# Exploring a minibinder interface with 4a-hydroxytetrahydrobiopterin dehydratase

The target is 4a-hydroxytetrahydrobiopterin dehydratase, an enzyme from Bacillaceae.

Target sequence: MSDKHKTEDQYEMVPLSQKKLDEALKQSPEWQKVSEQWIAREYKFDNYLDGVYFAKEIGEYAEERQHHPSIKIDYKKVTIKISSWRAKGITELDIEMIKDFDSIYEQ

Starting binder, a helical protein of 88 residues: MSLEEKFENLMDRLFAEKVDELFEFYDKAKGLSKEEKLKLAKEVVDYMVEKFREFVKENGKFSEEELKELDRLGRENLTAYFYFSFFQ

Backbone model:
């Protein structure tokens, strides 16, 4: 759907309303609002190194997009949190990126 | 990359690094009075400004004029962010 190589500066820094965010998250149901400004998902792995490799791929993708999530590895669990600080909330870029994170996980 | 674009990139990275602390700040602000929230916001802004200064030093060579402007932008934007977050 969207170009994987787009960066944050190619998107408007307008946060989604909470209603629009709720609607968007229906398409990414494993993602949860963890504050008014942040969304997060936990990814679970059978093997420690699969989680580490996943985190590396997420990091490379984030560098391409010039927009960085928090990535936390707790053994076989990887937690990703994302927000657009300038917008003080969640933007369309964030929604696009979490769909791509999920696609990376499902490969 | 313009100085403003460099500033935005540095701030994006700072927020990604400090997520756990941000949530601690959000939790601490819950249930506080208006006066207490203002005091907390000032403390958090001062802390985050210092952390931003560290990021600037680690992540580029800047003239003294650029450092002064980055510091001004940092304090201005972090103040706006935490005031918004605590007083929505």
């Amino acid at each position: 759907m969207s170009d994987k190589h787009k960066t944050e500066d190619q998107y408007e820094m307008v946060p989604l309303s909470q209603k629009k965010l709720d609607e968007a998250l229906k398409q990414s149901p494993e993602w949860q609002k963890v504050s008014e400004q942040w969304i997060a998902r936990e990814y679970k792995f059978d093997n420690y190194l699969d989680g580490v490799y996943f985190a590396k791929e997420i990091g490379e993708y984030a560098e391409e997009r010039q927009h960085h999530p928090s990535i936390k590895i707790d053994y076989k669990k990887v937690t990703i949190k994302i927000s657009s600080w300038r917008a003080k909330g969640i933007t369309e870029l964030d929604i696009e990126m979490i769909k791509d994170f999920d696609s990376i996980y499902e490969q | 990359m313009s100085l403003e674009e460099k500033f935005e990139n540095l701030m994006d990275r700072l927020f990604a690094e400090k997520v756990d602390e941000l949530f601690e700040f959000y939790d601490k602000a819950k249930g506080l009075s208006k006066e207490e929230k203002l005091k907390l916001a000032k403390e958090v802004v001062d802390y985050m400004v210092e952390k931003f200064r560290e990021f600037v030093k680690e992540n580029g060579k800047f003239s003294e004029e650029e450092l002064k402007e980055l510091d001004r932008l940092g304090r201005e934007n972090l103040t706006a962010y935490f005031y918004f977050s605590f007083f929505q």

The site on the target includes loop residues V34 to W38, Q66 to H68 and K88, strand residues S70 and K81, and helical residues E8 to Q10, W85 and R86. The binder meets it with helices 1 and 3.

All structures and outcomes here are computed, and none is measured by experiment. Each candidate is made from the baseline, the best design so far, and compared with it. Changes are always in the binder.

## 1. E4R/F15L

In helix 1, E4 has no steady contact with the target, while F15 rests against target W85. With both changed, predicted binding is weaker.

R4 also finds no steady partner. L15 still touches W85, but binder A16 loses target H68 and binder Y81 loses target K88. The pair alone cannot show which change is responsible.

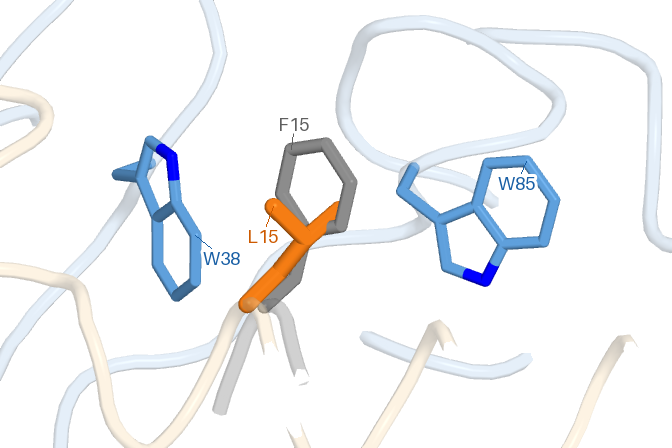
F15L near target W38 and W85, with the old side chain gray, the new one orange and target residues blue. Throughout, dashed lines are the polar contacts of just the one model drawn; the text counts only contacts that most of the models share.

## 2. Y81I

Binder Y81, in helix 3, hydrogen-bonds to target Q37 and lies against Q37, W85 and K88. Isoleucine here is predicted to be highly damaging.

The binder can no longer be placed confidently on the target. A short, branched side chain probably cannot span the surface that tyrosine covers.

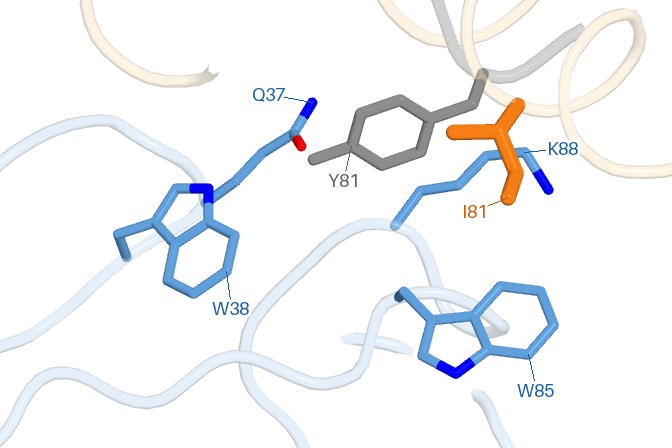
Y81I with target Q37, W38, W85 and K88.

## 3. F15L

This candidate changes only F15, the ring beside target W85. It is a poorer predicted binder.

Leucine keeps the contact and binder D12 also reaches W85, but binder Y81 again loses target K88. F15L thus carries a cost without E4R, perhaps because a flat ring matches tryptophan better than a branched chain does.

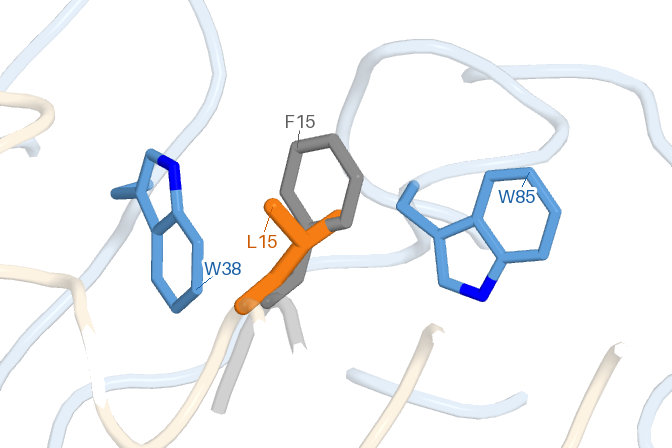
F15L beside target W38 and W85.

## 4. M11F

M11, a turn from F15 in binder helix 1, also leans on target W85. Replacing it with phenylalanine makes predicted binding much weaker.

No reliable bound arrangement emerges. Flexible methionine may fit a space that cannot accept a rigid ring.

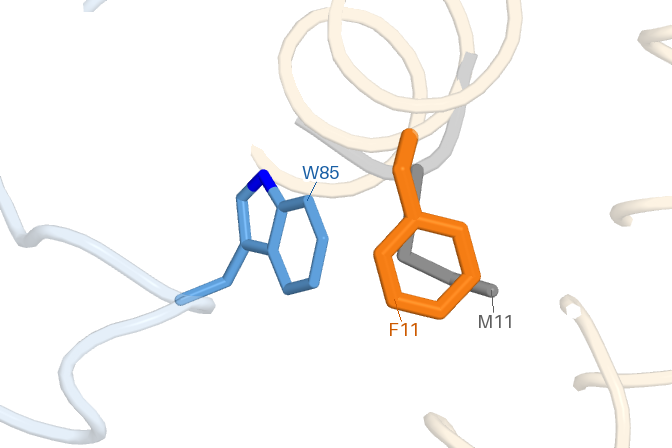
M11F next to target W85.

## 5. F15M/L22V

These helix 1 positions each touch a target tryptophan: F15 meets W85 and L22 meets W38. The predicted effect of the pair is negative.

M15 stays against W85, but V22 only grazes W38. Binder D12 trades its hydrogen bonds with target H68 for bonding to W85. The lost ring, the shorter side chain at 22, or both could be responsible.

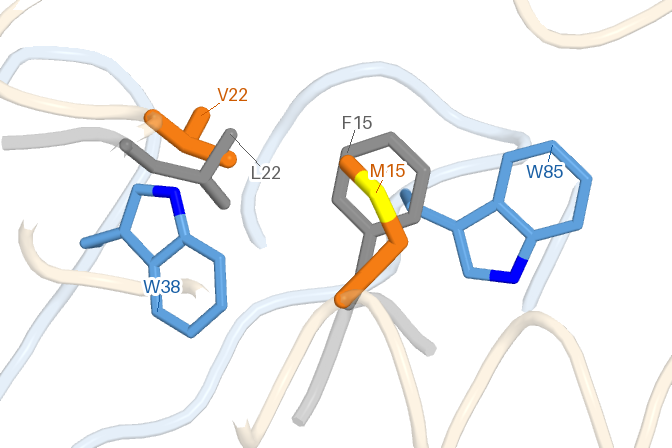
F15M/L22V with target W38 and W85.

## 6. F23T

In helix 1, F23 nestles among target V34, S35, W38 and K81. Threonine gives a far poorer predicted binder.

The modelled complex is too uncertain to show new contacts. A small polar residue probably leaves much of this broad patch uncovered.

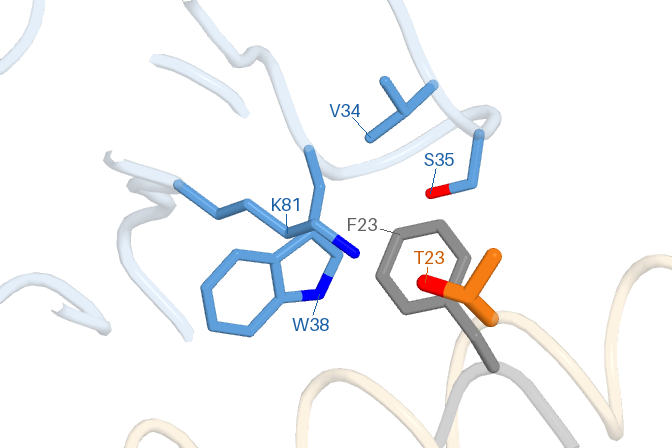
F23T among target V34, S35, W38 and K81.

## 7. Y81F

This change keeps the ring that touches target Q37, W85 and K88 and removes the hydroxyl, tyrosine's means of bonding to Q37. It is predicted to be strongly deleterious.

As with isoleucine, the binder has no dependable placement. Both replacements lack the hydroxyl, suggesting that this baseline needs the polar group and that a ring is not enough.

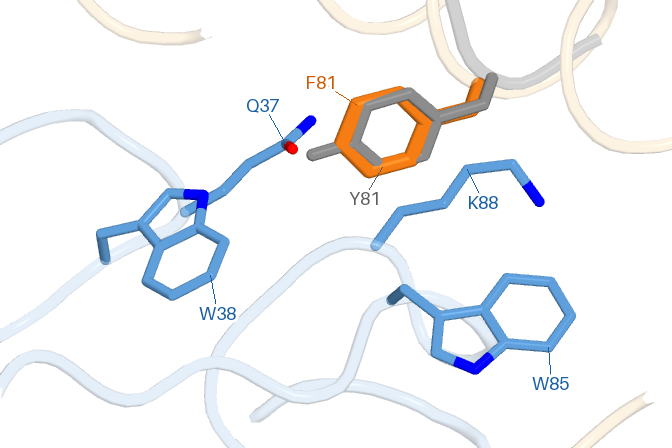
Y81F near target Q37, W38, W85 and K88.

## 8. M11W/F15Y

Both M11 and F15 contact target W85, and both grow larger here. Predicted binding is far weaker.

The new contacts cannot be assigned with confidence. Crowding at position 11 would agree with the M11F result, although the added hydroxyl at 15 may contribute.

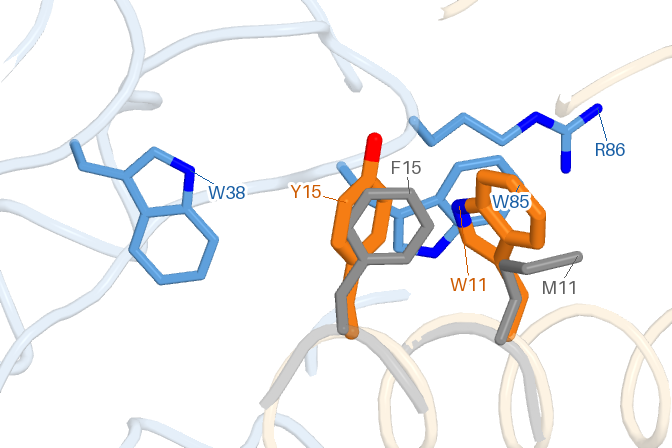
M11W/F15Y laid onto the earlier design's pose, with target W38, W85 and R86.

## 9. N77V

N77 reaches target W85 from helix 3. Exchanging its amide for valine's hydrocarbon is predicted to be deleterious, so the starting design remains the baseline.

V77 still touches W85, but binder F7 no longer does, and binder D12 shifts its hydrogen bonding from target H68 to W85. Branching close to the backbone may disturb the fit around the tryptophan.

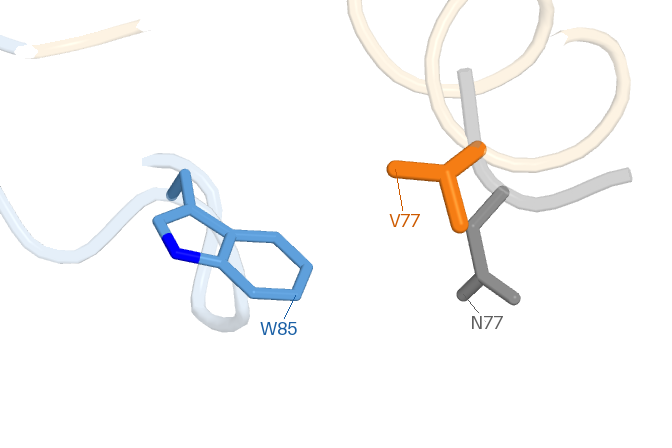
N77V beside target W85.

## 10. S85V

Binder S85, in helix 3, forms a hydrogen bond with target Q37. Valine is predicted to be beneficial, and this candidate becomes the baseline.

V85 lies against Q37, and binder N77 gains a hydrogen bond to target R86. A compact nonpolar contact may be worth more here than a hydrogen bond that must compete with water.

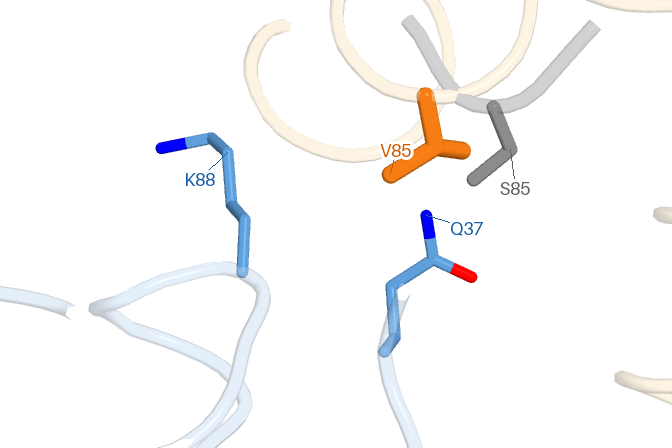
S85V with target Q37 and K88.

## 11. N9R

In helix 1, N9 hydrogen-bonds to target Q66. With arginine, predicted binding is stronger, and N9R joins S85V in the baseline.

R9 keeps the hydrogen bond and also packs against Q66, while binder R13 gains its own bond to that glutamine. The longer side chain probably helps by adding contact surface while retaining a polar tip.

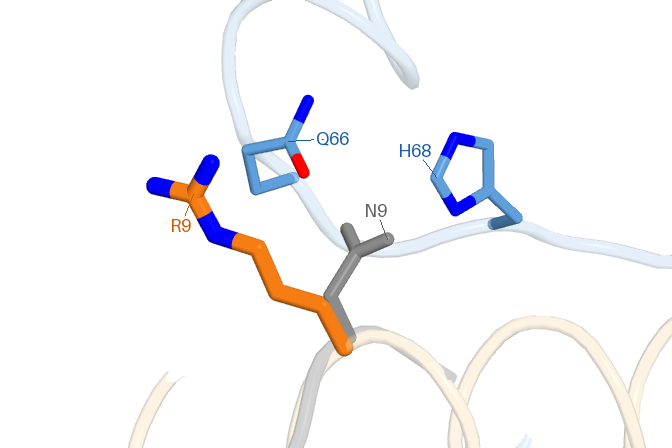
N9R near target Q66 and H68.

## 12. R9T

The new R9, which both touches and hydrogen-bonds to target Q66, now becomes threonine. The predicted effect is negative, and arginine stays.

T9 merely brushes target Q66 and H68, and binder R13 loses its bond to Q66. Contacts gained by binder V19 and D20 with target K81 apparently do not compensate. Together, asparagine, arginine and threonine suggest that reach matters here.

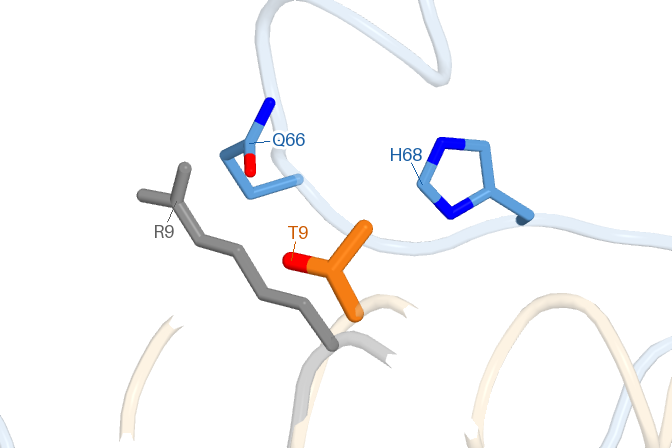
R9T beside target Q66 and H68.

## 13. D12L

D12, in helix 1, hydrogen-bonds to target H67 and H68, including the H68 backbone, and rests against H67. The leucine candidate is a poorer predicted binder.

L12 touches target H67 and W85, but its side chain cannot form hydrogen bonds. Several other contacts shift, with binder A16 losing H68. The histidine loop seems to prefer a polar partner to extra nonpolar surface.

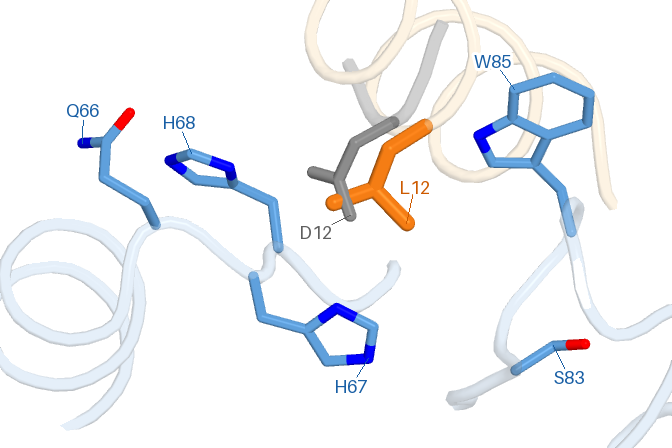
D12L with target Q66, H67, H68, S83 and W85.

## 14. E5Q/E8Y

In helix 1, E5 has no steady contact, though it lies near the like-charged target D9 in the starting design. Binder E8 touches target R86 and forms a salt bridge with it. Changing both is predicted to be advantageous, and the pair enters the baseline.

Q5 meets D9, while Y8 spreads across target D9, W85 and R86. Binder R9 exchanges its hydrogen bond to target Q66 for a salt bridge with D9. Less negative charge near D9 and broader ring contact may outweigh the lost bridge to R86, but neither change can be credited separately.

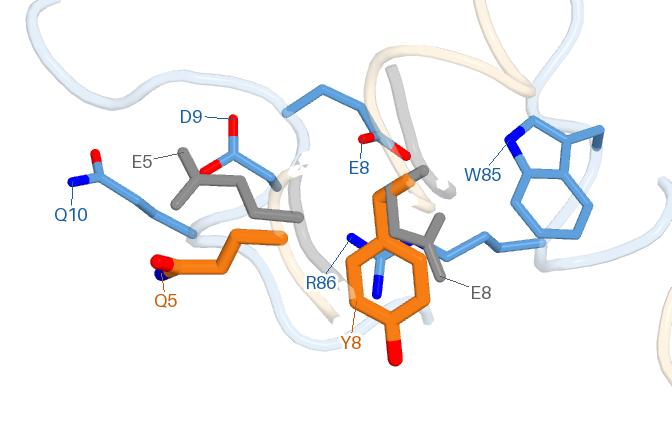
E5Q/E8Y with target E8, D9, Q10, W85 and R86.

## 15. F23Y/Y26H

Binder F23 contacts target V34, S35, W38 and K81. A turn further along, Y26 touches and hydrogen-bonds to W38. Predicted binding is much weaker after this double change.

Y23 retains only V34, and H26 just skims target S35 and Q37. Far along the helix, binder Q5 and Y8 lose target D9. Losing the hold on W38 may shift the whole helix, though the share of each change is unknown.

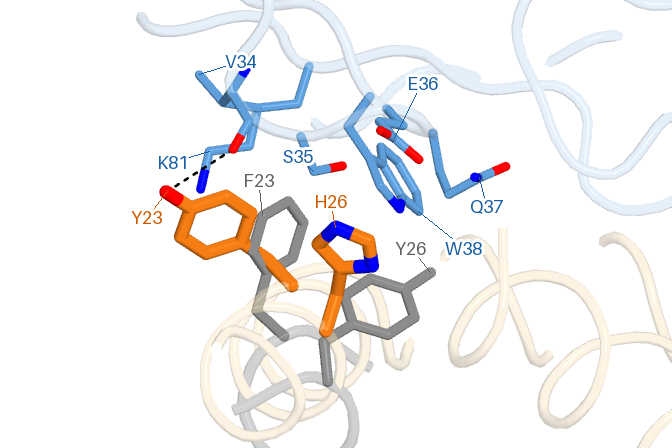
F23Y/Y26H beside target V34 to W38 and K81.

## 16. V85H

Binder V85 sits against target Q37. Histidine in its place is predicted to be severely damaging.

H85 touches Q37 and hydrogen-bonds to it, yet binder Y26 loses target W38 and binder F23 loses target K81. The larger ring may displace the neighboring interface. Serine and histidine both bond to Q37 and both trail valine, suggesting that compact, nonpolar fit matters more.

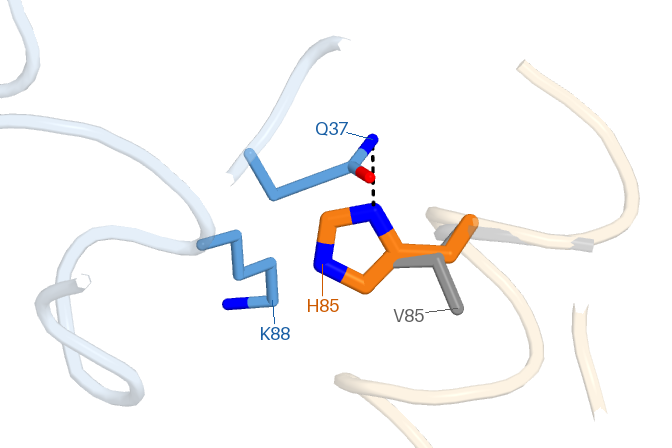
V85H near target Q37 and K88.

## 17. F15L

F15 still contacts target W85, and leucine is now tried in the updated baseline. The predicted effect is strongly negative, and the baseline stands.

L15 keeps W85, but packing is lost between binder D12 and target H67, binder F23 and target S35, and binder V85 and target Q37. The penalty is larger than in the starting design. The ring may help position both helices against the site.

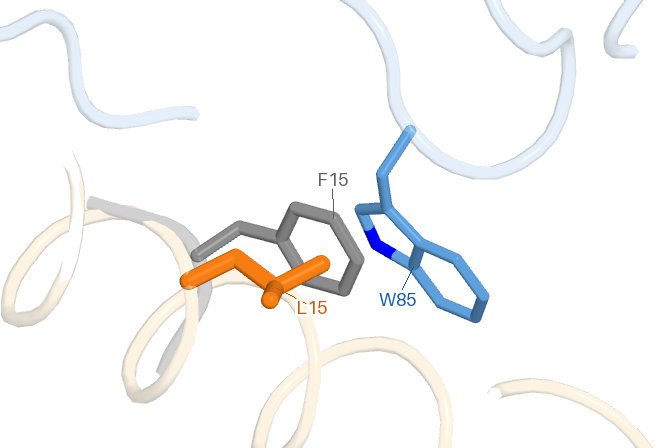
F15L next to target W85.

## The final design

Candidate 14, carrying E5Q/E8Y/N9R/S85V, is the best overall. It is a far better predicted binder than the start, and its interface is modelled with confidence.

Final sequence: MSLEQKFYRLMDRLFAEKVDELFEFYDKAKGLSKEEKLKLAKEVVDYMVEKFREFVKENGKFSEEELKELDRLGRENLTAYFYFVFFQ

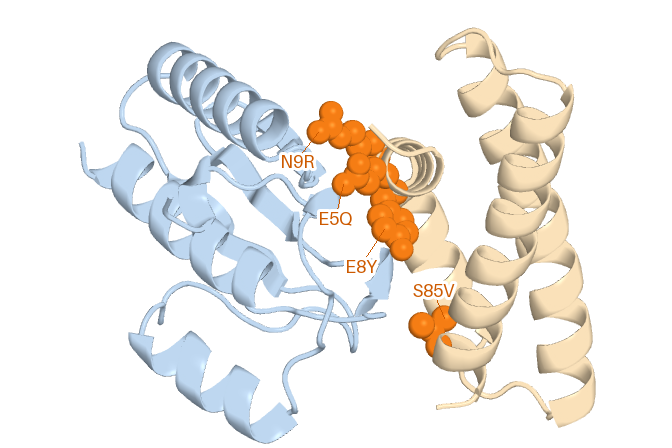
The whole final complex, with the target pale blue, the binder pale orange and side chains that differ from the start as orange spheres.

## What this target wants from a binder

The predictions favor a close fit around target W85, supplied by binder F7, Y8, M11, F15, N77 and Y81. Among the residues tried, they prefer flexible methionine at 11, phenylalanine at 15, asparagine at 77 and tyrosine at 81. The Y81 hydrogen bond to target Q37 is absent from the final model, so that bond may not fully explain the preference.

At the target loop holding Q37 and W38, they favor the binder's aromatic pair F23 and Y26, with compact, nonpolar valine at 85. Target H67 and H68 suit a hydrogen-bonding aspartate at binder position 12, while target D9 and Q66 suit a long, positive side chain at 9. Nearby, binder Q5 and Y8 are jointly preferred to two glutamates.

The predictions argue against bulky rings at binder positions 11 and 85, against removing the rings at 15 and 23, and against stripping the polar groups from 12, 77 and 81. A change that keeps its own contact can still weaken predicted binding, so each one needs to be judged across the whole interface.